# Nanobody edits against a RusA family endodeoxyribonuclease

The target was a RusA family crossover junction endodeoxyribonuclease from Clostridia, possibly a single domain of it: MAKFKPSEPYKSGVRLITKWCFPRGKHQDGEYRTTKPDTDNLQKMLKDCMTALGFWSDDAFVASEICEKFWAEVSGIYIKVEML

The starting nanobody, numbered sequentially and not by an antibody scheme, was: QVQLVESGGGLVQAGDSLRLSCAASGRTVSDLTMAWFRQAPGKEREFVAAITTIDDDIYYADSVRGRFTISKDNAKNTVNLRMNSLKSEDTAIYYCAADDAIFIGGSVFQDFYEYWGQGTQVTVSS

Predicted structure:
């Protein structure tokens, strides 16, 4: 995460887009995950981390969030920050 | 804007090797997650391989693991796919894809990629 932060913290509103991909087990690849963990808990954890790393001075600058959870063949996290 | 142009496709025999290249412009490949997808006639586009920006982690579809190698060439600003031990089921249009989001772990979904090349045909005859 640290190597992808901007050289200056974001100073205006941003949109945070995340896609959380969990190992699918018996579920279909690309199926929405509708069990815990909750999306708000995932986003709070990520935003706390990004604030500590200096992406912004306060996560209040995150004016828009799109957060999705999926079951996937290959697990991972997609994170995009768009300036508003 | 990122533009991607694939090259290196062609007709080969089963068991042969082939090397695909994808030239990127507009951004450096070191700042992009780059991937190869393929689409066989009458089938949906499927993931082949990806190389991410995080420590250049590499992911392969099970069907190609051990036969295909993805790599970046920062000097030429390309991503390459070395395909060994080709089989008839590898026949497809191969597409280069890229995105500038941060990918932690594998990124196998085509919907995660904003930029796409035109495709290059690979045909493997028996």
């Amino acid at each position: 995460m640290a190597k992808f932060k901007p050289s200056e913290p974001y100073k205006s509103g941003v949109r945070l887009i995340t896609k959380w991909c969990f190992p699918r087990g018996k579920h279909q690849d690309g199926e929405y995950r509708t069990t815990k963990p909750d999306t708000d808990n995932l986003q709070k954890m990520l935003k706390d981390c990004m604030t500590a790393l200096g992406f912004w001075s306060d996560d209040a600058f995150v004016a828009s969030e799109i957060c999705e959870k999926f079951w996937a063949e290959v697990s991972g996290i997609y994170i995009k920050v768009e300036m508003l | 804007q990122v533009q991607l142009v694939e090259s290196g496709g062609g007709l080969v025999q089963a068991g042969d090797s082939l090397r695909l290249s994808c030239a990127a412009s507009g951004r450096t490949v070191s700042d992009l997650t780059m991937a190869w997808f393929r689409q066989a006639p009458g089938k949906e586009r499927e993931f082949v391989a990806a190389i991410t920006t995080i420590d250049d982690d590499i992911y392969y579809a099970d069907s190609v693991r051990g036969r295909f190698t993805i790599s970046k060439d920062n000097a030429k600003n390309t991503v390459n796919l070395r395909m060994n031990s080709l089989k008839s089921e590898d026949t497809a249009i191969y597409y280069c894809a890229a995105d500038d989001a941060i990918f932690i772990g594998g990124s196998v979904f085509q919907d995660f990629y904003e930029y796409w090349g035109q495709g290059t045909q690979v045909t493997v005859s028996s």

Every structure and effect on binding described here was computed, not measured.

## I54L/Y59S/G105S/F112V

The candidate carrying I54L/Y59S/G105S/F112V scored below its parent, the starting nanobody, and could not be placed reliably on the target. In the parent, CDR2 residues Ile54 and Tyr59 had rested on target Phe4 and Val74. In CDR3, Gly105 had grazed target Ser75 and Gly76, while Phe112 lay against target Lys19, Cys21 and Tyr78. Removing two aromatic rings plausibly cost packing, though no single edit could be blamed.

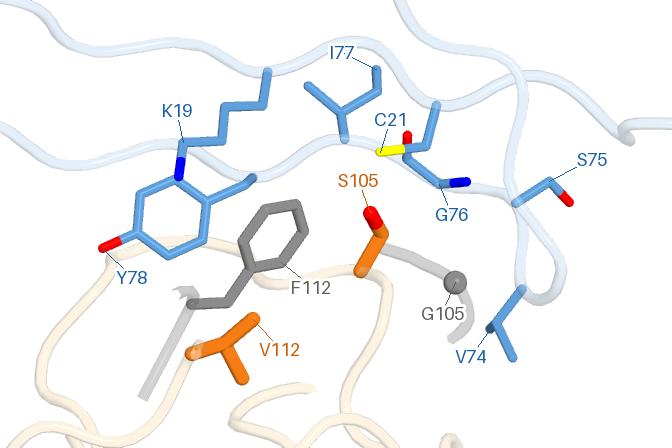
F112V and G105S near target Lys19, Cys21, Ser75, Gly76 and Tyr78, with old side chains gray, new ones orange and target residues blue. Dashes in these pictures mark polar contacts in a single prediction; the text counts only contacts that most of the models share.

## T53E/F109S

T53E/F109S scored below the parent and had no dependable binding pose. Thr53 in CDR2 had only brushed target Phe4, but Phe109 in CDR3 had covered target Cys21, Asp29, Gly30 and Ala72. A small, polar serine probably left that patch bare, and the new glutamate may have been ill suited to an aromatic neighbour.

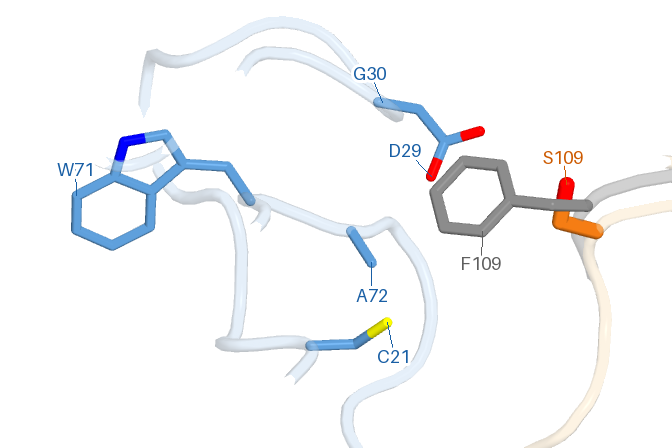
F109S beside target Cys21, Asp29, Gly30 and Ala72.

## I54F/F109W

With I54F/F109W, the candidate scored above the parent and replaced it. Binder Phe54 kept the contact with target Phe4 and extended it to Lys3. Binder Trp109 retained the phenylalanine's partners, reached target Phe70 and formed a hydrogen bond to target Asp29. Larger rings offer more packing surface, and tryptophan adds an NH donor, so either edit could have contributed.

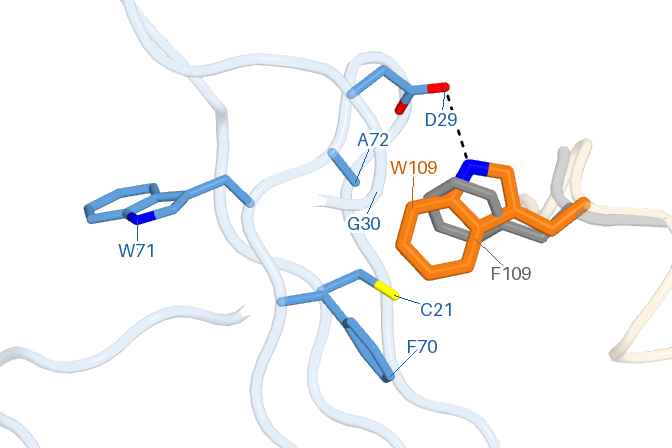
F109W among target Cys21, Asp29, Gly30, Phe70 and Ala72.

## G106Q/S107G/E114K

The CDR3 edits G106Q/S107G/E114K scored below the parent. Binder Glu114 had formed a salt bridge with target Lys80, and lysine put two positive charges side by side, a likely penalty. Gln106 skimmed target Tyr78, whereas the glycine had skimmed Val74 and Ser75, and position 107 made no lasting contact in either form. Binder Ile104 gained packing on target Ile79, but Trp109 lost its hold on target Asp29.

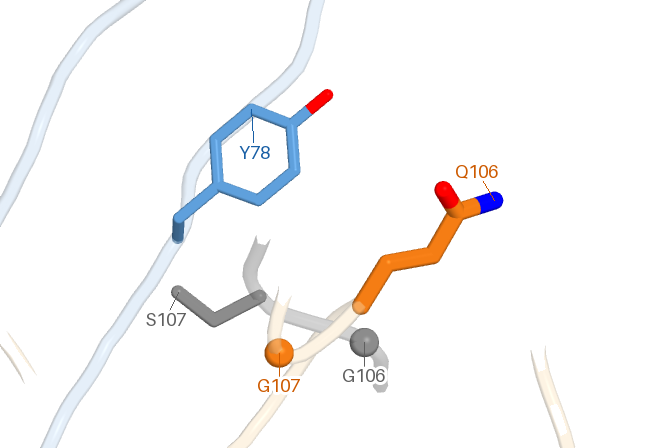
G106Q and S107G with target Tyr78, the old binder superimposed on the new pose.

## F54Y/D100N

F54Y/D100N produced a candidate that scored below the parent. Binder Tyr54 sat on target Lys3 and Phe4 just as phenylalanine had. The clearer change was in CDR3, where Asp100 had been salt-bridged to target Lys80 and Asn100 hardly reached it. Asparagine has nearly the shape of aspartate without the charge, which suggested that charge mattered here, although a cost from the tyrosine could not be excluded.

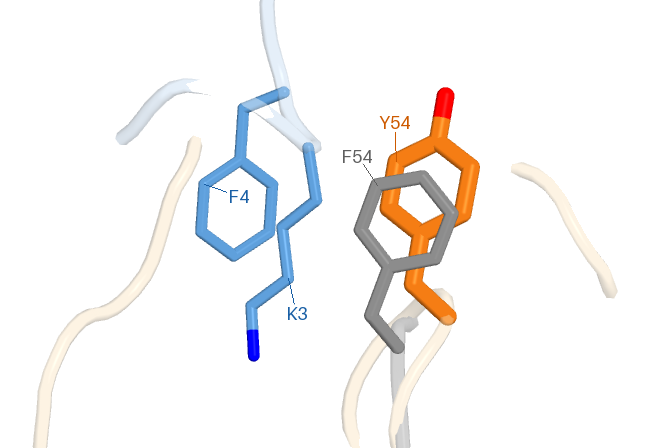
F54Y next to target Lys3 and Phe4.

## F103P/F112Y

Combining F103P/F112Y gave a candidate that scored far below the parent, with an uncertain pose. Both binder phenylalanines had leaned on target Tyr78. Position 103 also lay between residues 102 and 104, whose backbones had paired with the target strand at Ile79 and Ile77 in the starting complex. Proline restricts the backbone and lacks an amide hydrogen, so it may have distorted that pairing. The added hydroxyl at 112 may also have fitted poorly.

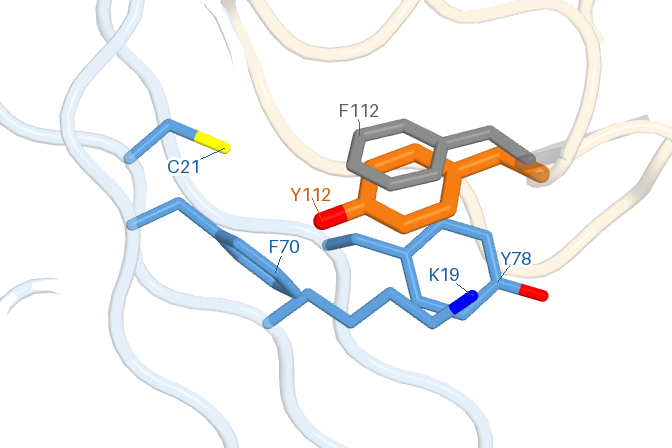
F112Y near target Lys19, Cys21, Phe70 and Tyr78, the variant superimposed on the parent's pose.

## F54Q/D100Q

The F54Q/D100Q candidate scored below the parent, and its position on the target was unresolved. The binder gave up both the ring that had rested on target Lys3 and Phe4 and the carboxylate that had paired with target Lys80. Neutral, polar glutamine was probably a poor substitute for either.

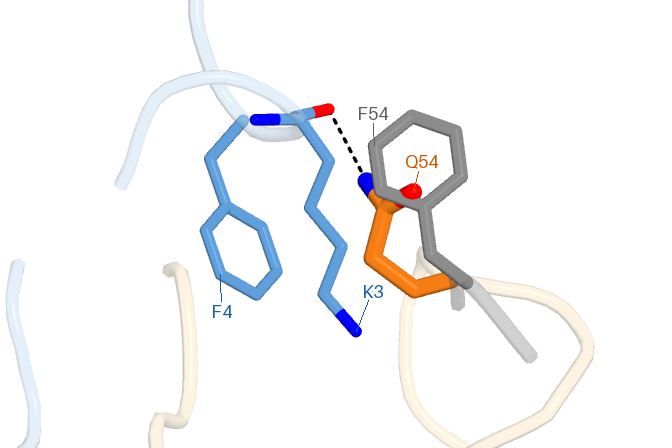
F54Q alongside target Lys3 and Phe4.

## F103M/G106A/V108T

F103M/G106A/V108T, all in CDR3, scored below the parent. Binder Met103 preserved the packing on target Tyr78, Ala106 settled on target Gly76, and Ile104 picked up target Phe4. Against those gains, Thr108 only grazed target Val74, where valine had packed. Trading a methyl for a hydroxyl may have loosened this nonpolar contact in this particular parent.

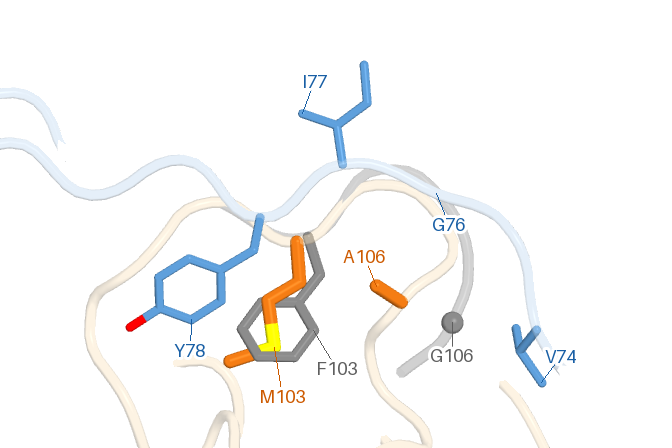
G106A and F103M beside target Val74, Gly76, Ile77 and Tyr78.

## I102W/G106F

With I102W/G106F in CDR3, the candidate scored far below the parent and found no convincing pose. Binder Ile102 had nestled against target Phe4 and Ile79 while hydrogen-bonding to the Ile79 backbone. Gly106 had passed close to target Val74 and Ser75. A bulky ring at either position could have pushed the loop away from the target strand.

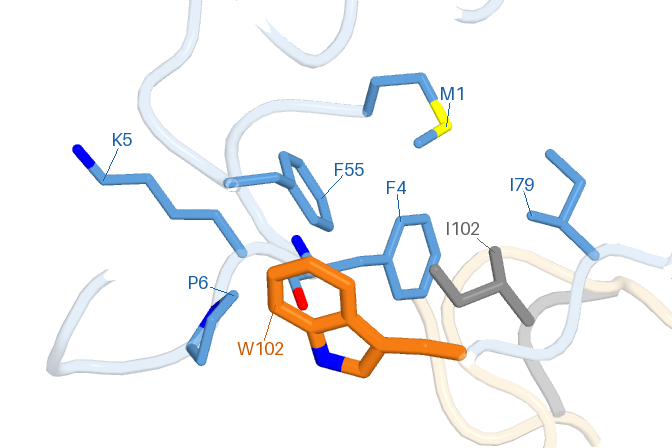
I102W near target Met1, Phe4 and Ile79, the variant superimposed on the parent's pose.

## F54I/G105N/G106D

F54I/G105N/G106D scored far below the parent, again without a reliable pose. The binder's position 54 reverted to isoleucine, losing the ring that had reached target Lys3. The CDR3 glycines had run along target Val74, Ser75 and Gly76. Replacing both may have restricted the loop's turn or forced polar groups into a tight space.

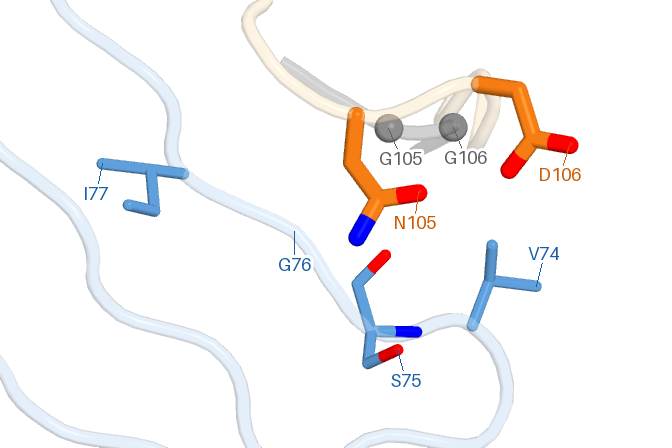
G105N and G106D by target Val74, Ser75, Gly76 and Ile77.

## T53S/F103M/G106A

The candidate with T53S/F103M/G106A scored above the parent and took its place. Binder Ala106 packed on target Cys21, Gly76 and Ile77 and made a backbone hydrogen bond with Ser75, apparently adding surface without crowding. Met103 stayed on target Tyr78, and Ser53 lightly touched target Lys3 and Phe4. Binder Tyr59 and Ile102 also gained packing on target Val74 and Met1, respectively.

F103M and G106A had scored below the same parent when accompanied by V108T. The difference therefore lay in adding T53S, keeping Val108, or both.

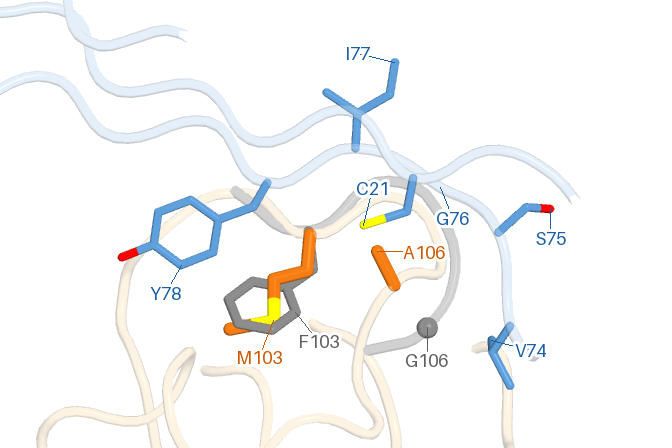
G106A and F103M with target Cys21, Ser75, Gly76, Ile77 and Tyr78.

## D99E/I102S

D99E/I102S scored far below the new parent and could not be positioned with confidence. Binder Asp99 had formed a salt bridge with target Lys80, and glutamate kept the charge while altering its reach. Serine at 102 removed most of the hydrocarbon that had lain against target Met1 and Phe4. That seemed the more drastic change, but the two were not separated.

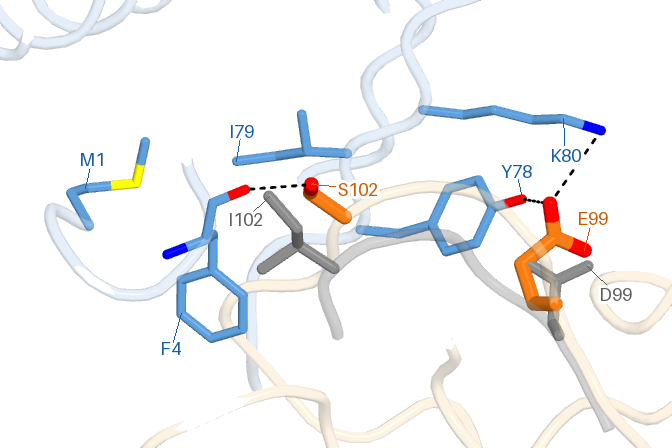
I102S and D99E near target Met1, Phe4, Tyr78, Ile79 and Lys80.

## G105R/V108I

The G105R/V108I candidate scored about level with the parent, which was retained. Binder Arg105 packed on target Ser75 and Gly76, showing that this position could accommodate a long side chain, and Ile108 kept the contact with target Val74. However, neighbouring Ala106 lost its packing on target Cys21 and Gly76 and its backbone bond to Ser75. Gains and losses appeared to cancel.

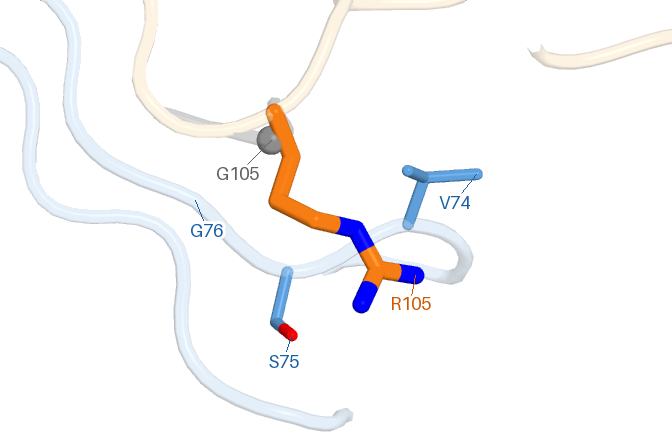
G105R beside target Val74, Ser75 and Gly76.

## Y59M/W109L

With Y59M/W109L, the candidate scored far below the parent. Binder Met59 no longer held target Val74. Leu109 kept only target Cys21 from the tryptophan's broad footprint and could not hydrogen-bond to Asp29. Binder Ala106 also lost its backbone bond to target Ser75, and Ile102 left target Met1. The damage thus seemed to spread beyond the edited sites.

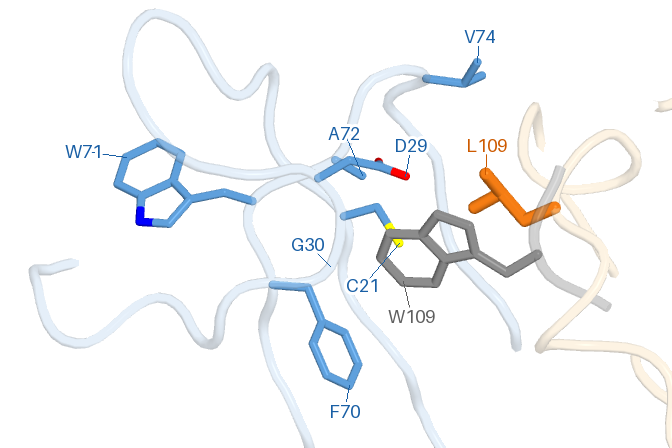
W109L near target Cys21, Asp29, Gly30, Phe70 and Ala72.

## S30Y/G105E/F112L

S30Y/G105E/F112L scored far below the parent and yielded no trustworthy pose. Ser30 in CDR1 had made no lasting contact, while Gly105 had lain close to target Ser75 and Gly76. Leucine at 112 remained nonpolar but lacked the flat ring that had spanned target Lys19, Cys21 and Tyr78. That loss, or the new acid at 105, might have unsettled CDR3.

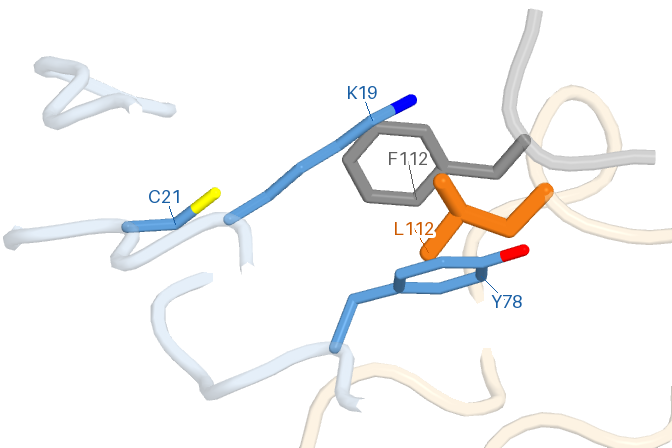
F112L next to target Lys19, Cys21 and Tyr78.

## D57R/W109I

The D57R/W109I candidate scored above the parent and was carried forward. Position 57 in CDR2 had no persistent target contact with either charge. Binder Ile109 packed on target Gly30, Phe70 and Ala72 but gave up Cys21 and Asp29, while binder Phe112 gained target Phe70 and Asp99 regained packing on target Tyr78. Framework Asp62 came near the like-charged target Glu73. The contacts did not clearly explain the gain, but they showed that position 109 did not require a ring.

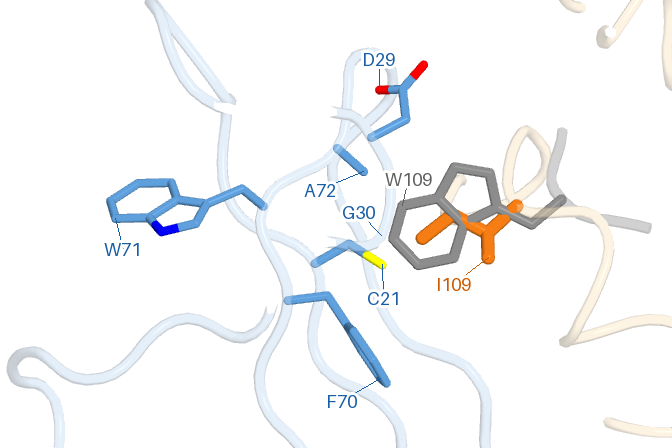
W109I among target Cys21, Asp29, Gly30, Phe70 and Ala72.

## T33N/T52L/I102L/V108T

T33N/T52L/I102L/V108T scored above the parent and succeeded it. Positions 33 in CDR1 and 52 in CDR2 had no steady contact with the target before or after, so any effect was presumably indirect. Binder Leu102 left target Met1 but kept Phe4, Ile79 and the backbone bond. Thr108 this time both packed on target Val74 and hydrogen-bonded to Asp29, a dual role unavailable to valine.

Binder Ile104 gained packing on target Ile77, and Ala106 gained a backbone bond to target Val74. Closer pairing with the target may have outweighed the contacts that binder Phe54 lost with target Phe4, and Ile109 with target Phe70 and Ala72.

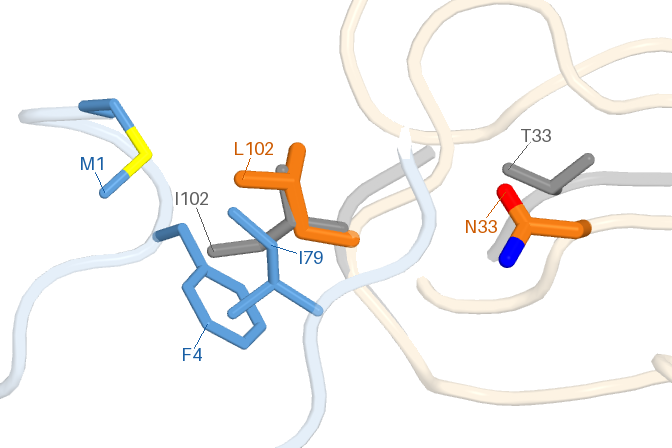
I102L and T33N, with target Met1, Phe4 and Ile79.

## T108Y/I109L

The T108Y/I109L candidate scored far below the parent. Binder Tyr108 lay on target Glu73 and Val74 but lost the threonine's hydrogen bond to Asp29. Leu109 packed on target Asp29 and Gly30, and binder Asp111 gained a hydrogen bond to target Lys19 involving the backbone. Replacing a polar partner of Asp29 with hydrocarbon may have been costly, though the contacts did not readily account for so large a drop.

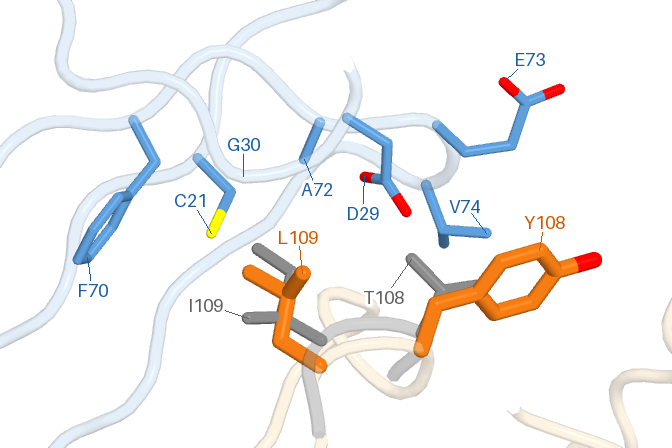
I109L and T108Y near target Asp29, Gly30, Glu73 and Val74.

## The resulting nanobody

The best design carried T33N/T52L/T53S/I54F/D57R/I102L/F103M/G106A/V108T/F109I. It scored far above the starting nanobody, and its interface was predicted with confidence.

Its sequence was: QVQLVESGGGLVQAGDSLRLSCAASGRTVSDLNMAWFRQAPGKEREFVAAILSFDDRIYYADSVRGRFTISKDNAKNTVNLRMNSLKSEDTAIYYCAADDALMIGASTIQDFYEYWGQGTQVTVSS

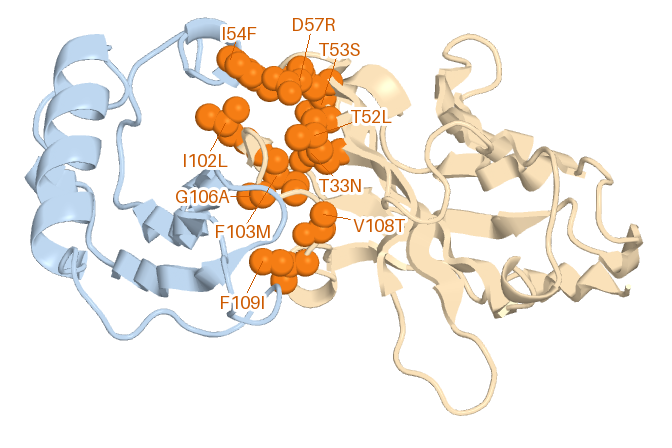
The whole final complex, with the target pale blue, the binder pale orange and side chains that differ from the start as orange spheres.

## What the predictions favored

The predictions favored a CDR3 that ran along target Val74 to Ile79, held by backbone hydrogen bonds from binder positions 102, 104 and 106. Leucine or isoleucine suited 102, against target Phe4 and Ile79, and isoleucine at 104 packed on target Ile77. Methionine or phenylalanine at 103 covered target Tyr78, and a small alanine fitted at 106. Candidates with proline at 103, tryptophan or serine at 102, or anything larger than alanine at 106 all scored lower.

Target Lys80 was best met by the binder's acidic Asp99, Asp100 and Glu114, so neutralizing or reversing those charges was a change to avoid. Binder Phe112 spanned target Lys19, Cys21, Phe70 and Tyr78, and every candidate that replaced it lost a reliable pose. In CDR2, the favored residues were Ser53 and Phe54 at target Lys3, and Tyr59 at target Val74.

Binder positions 108 and 109 depended more on context. Threonine at 108 could serve both target Val74 and Asp29, while tryptophan and isoleucine at 109 each appeared in an improved candidate. Tyrosine at 108 and serine or leucine at 109 appeared only in lower-scoring ones. Because every candidate combined edits, these preferences were inferences about combinations, and the best supported was to preserve the strand pairing, its nonpolar packing and the acids around target Lys80.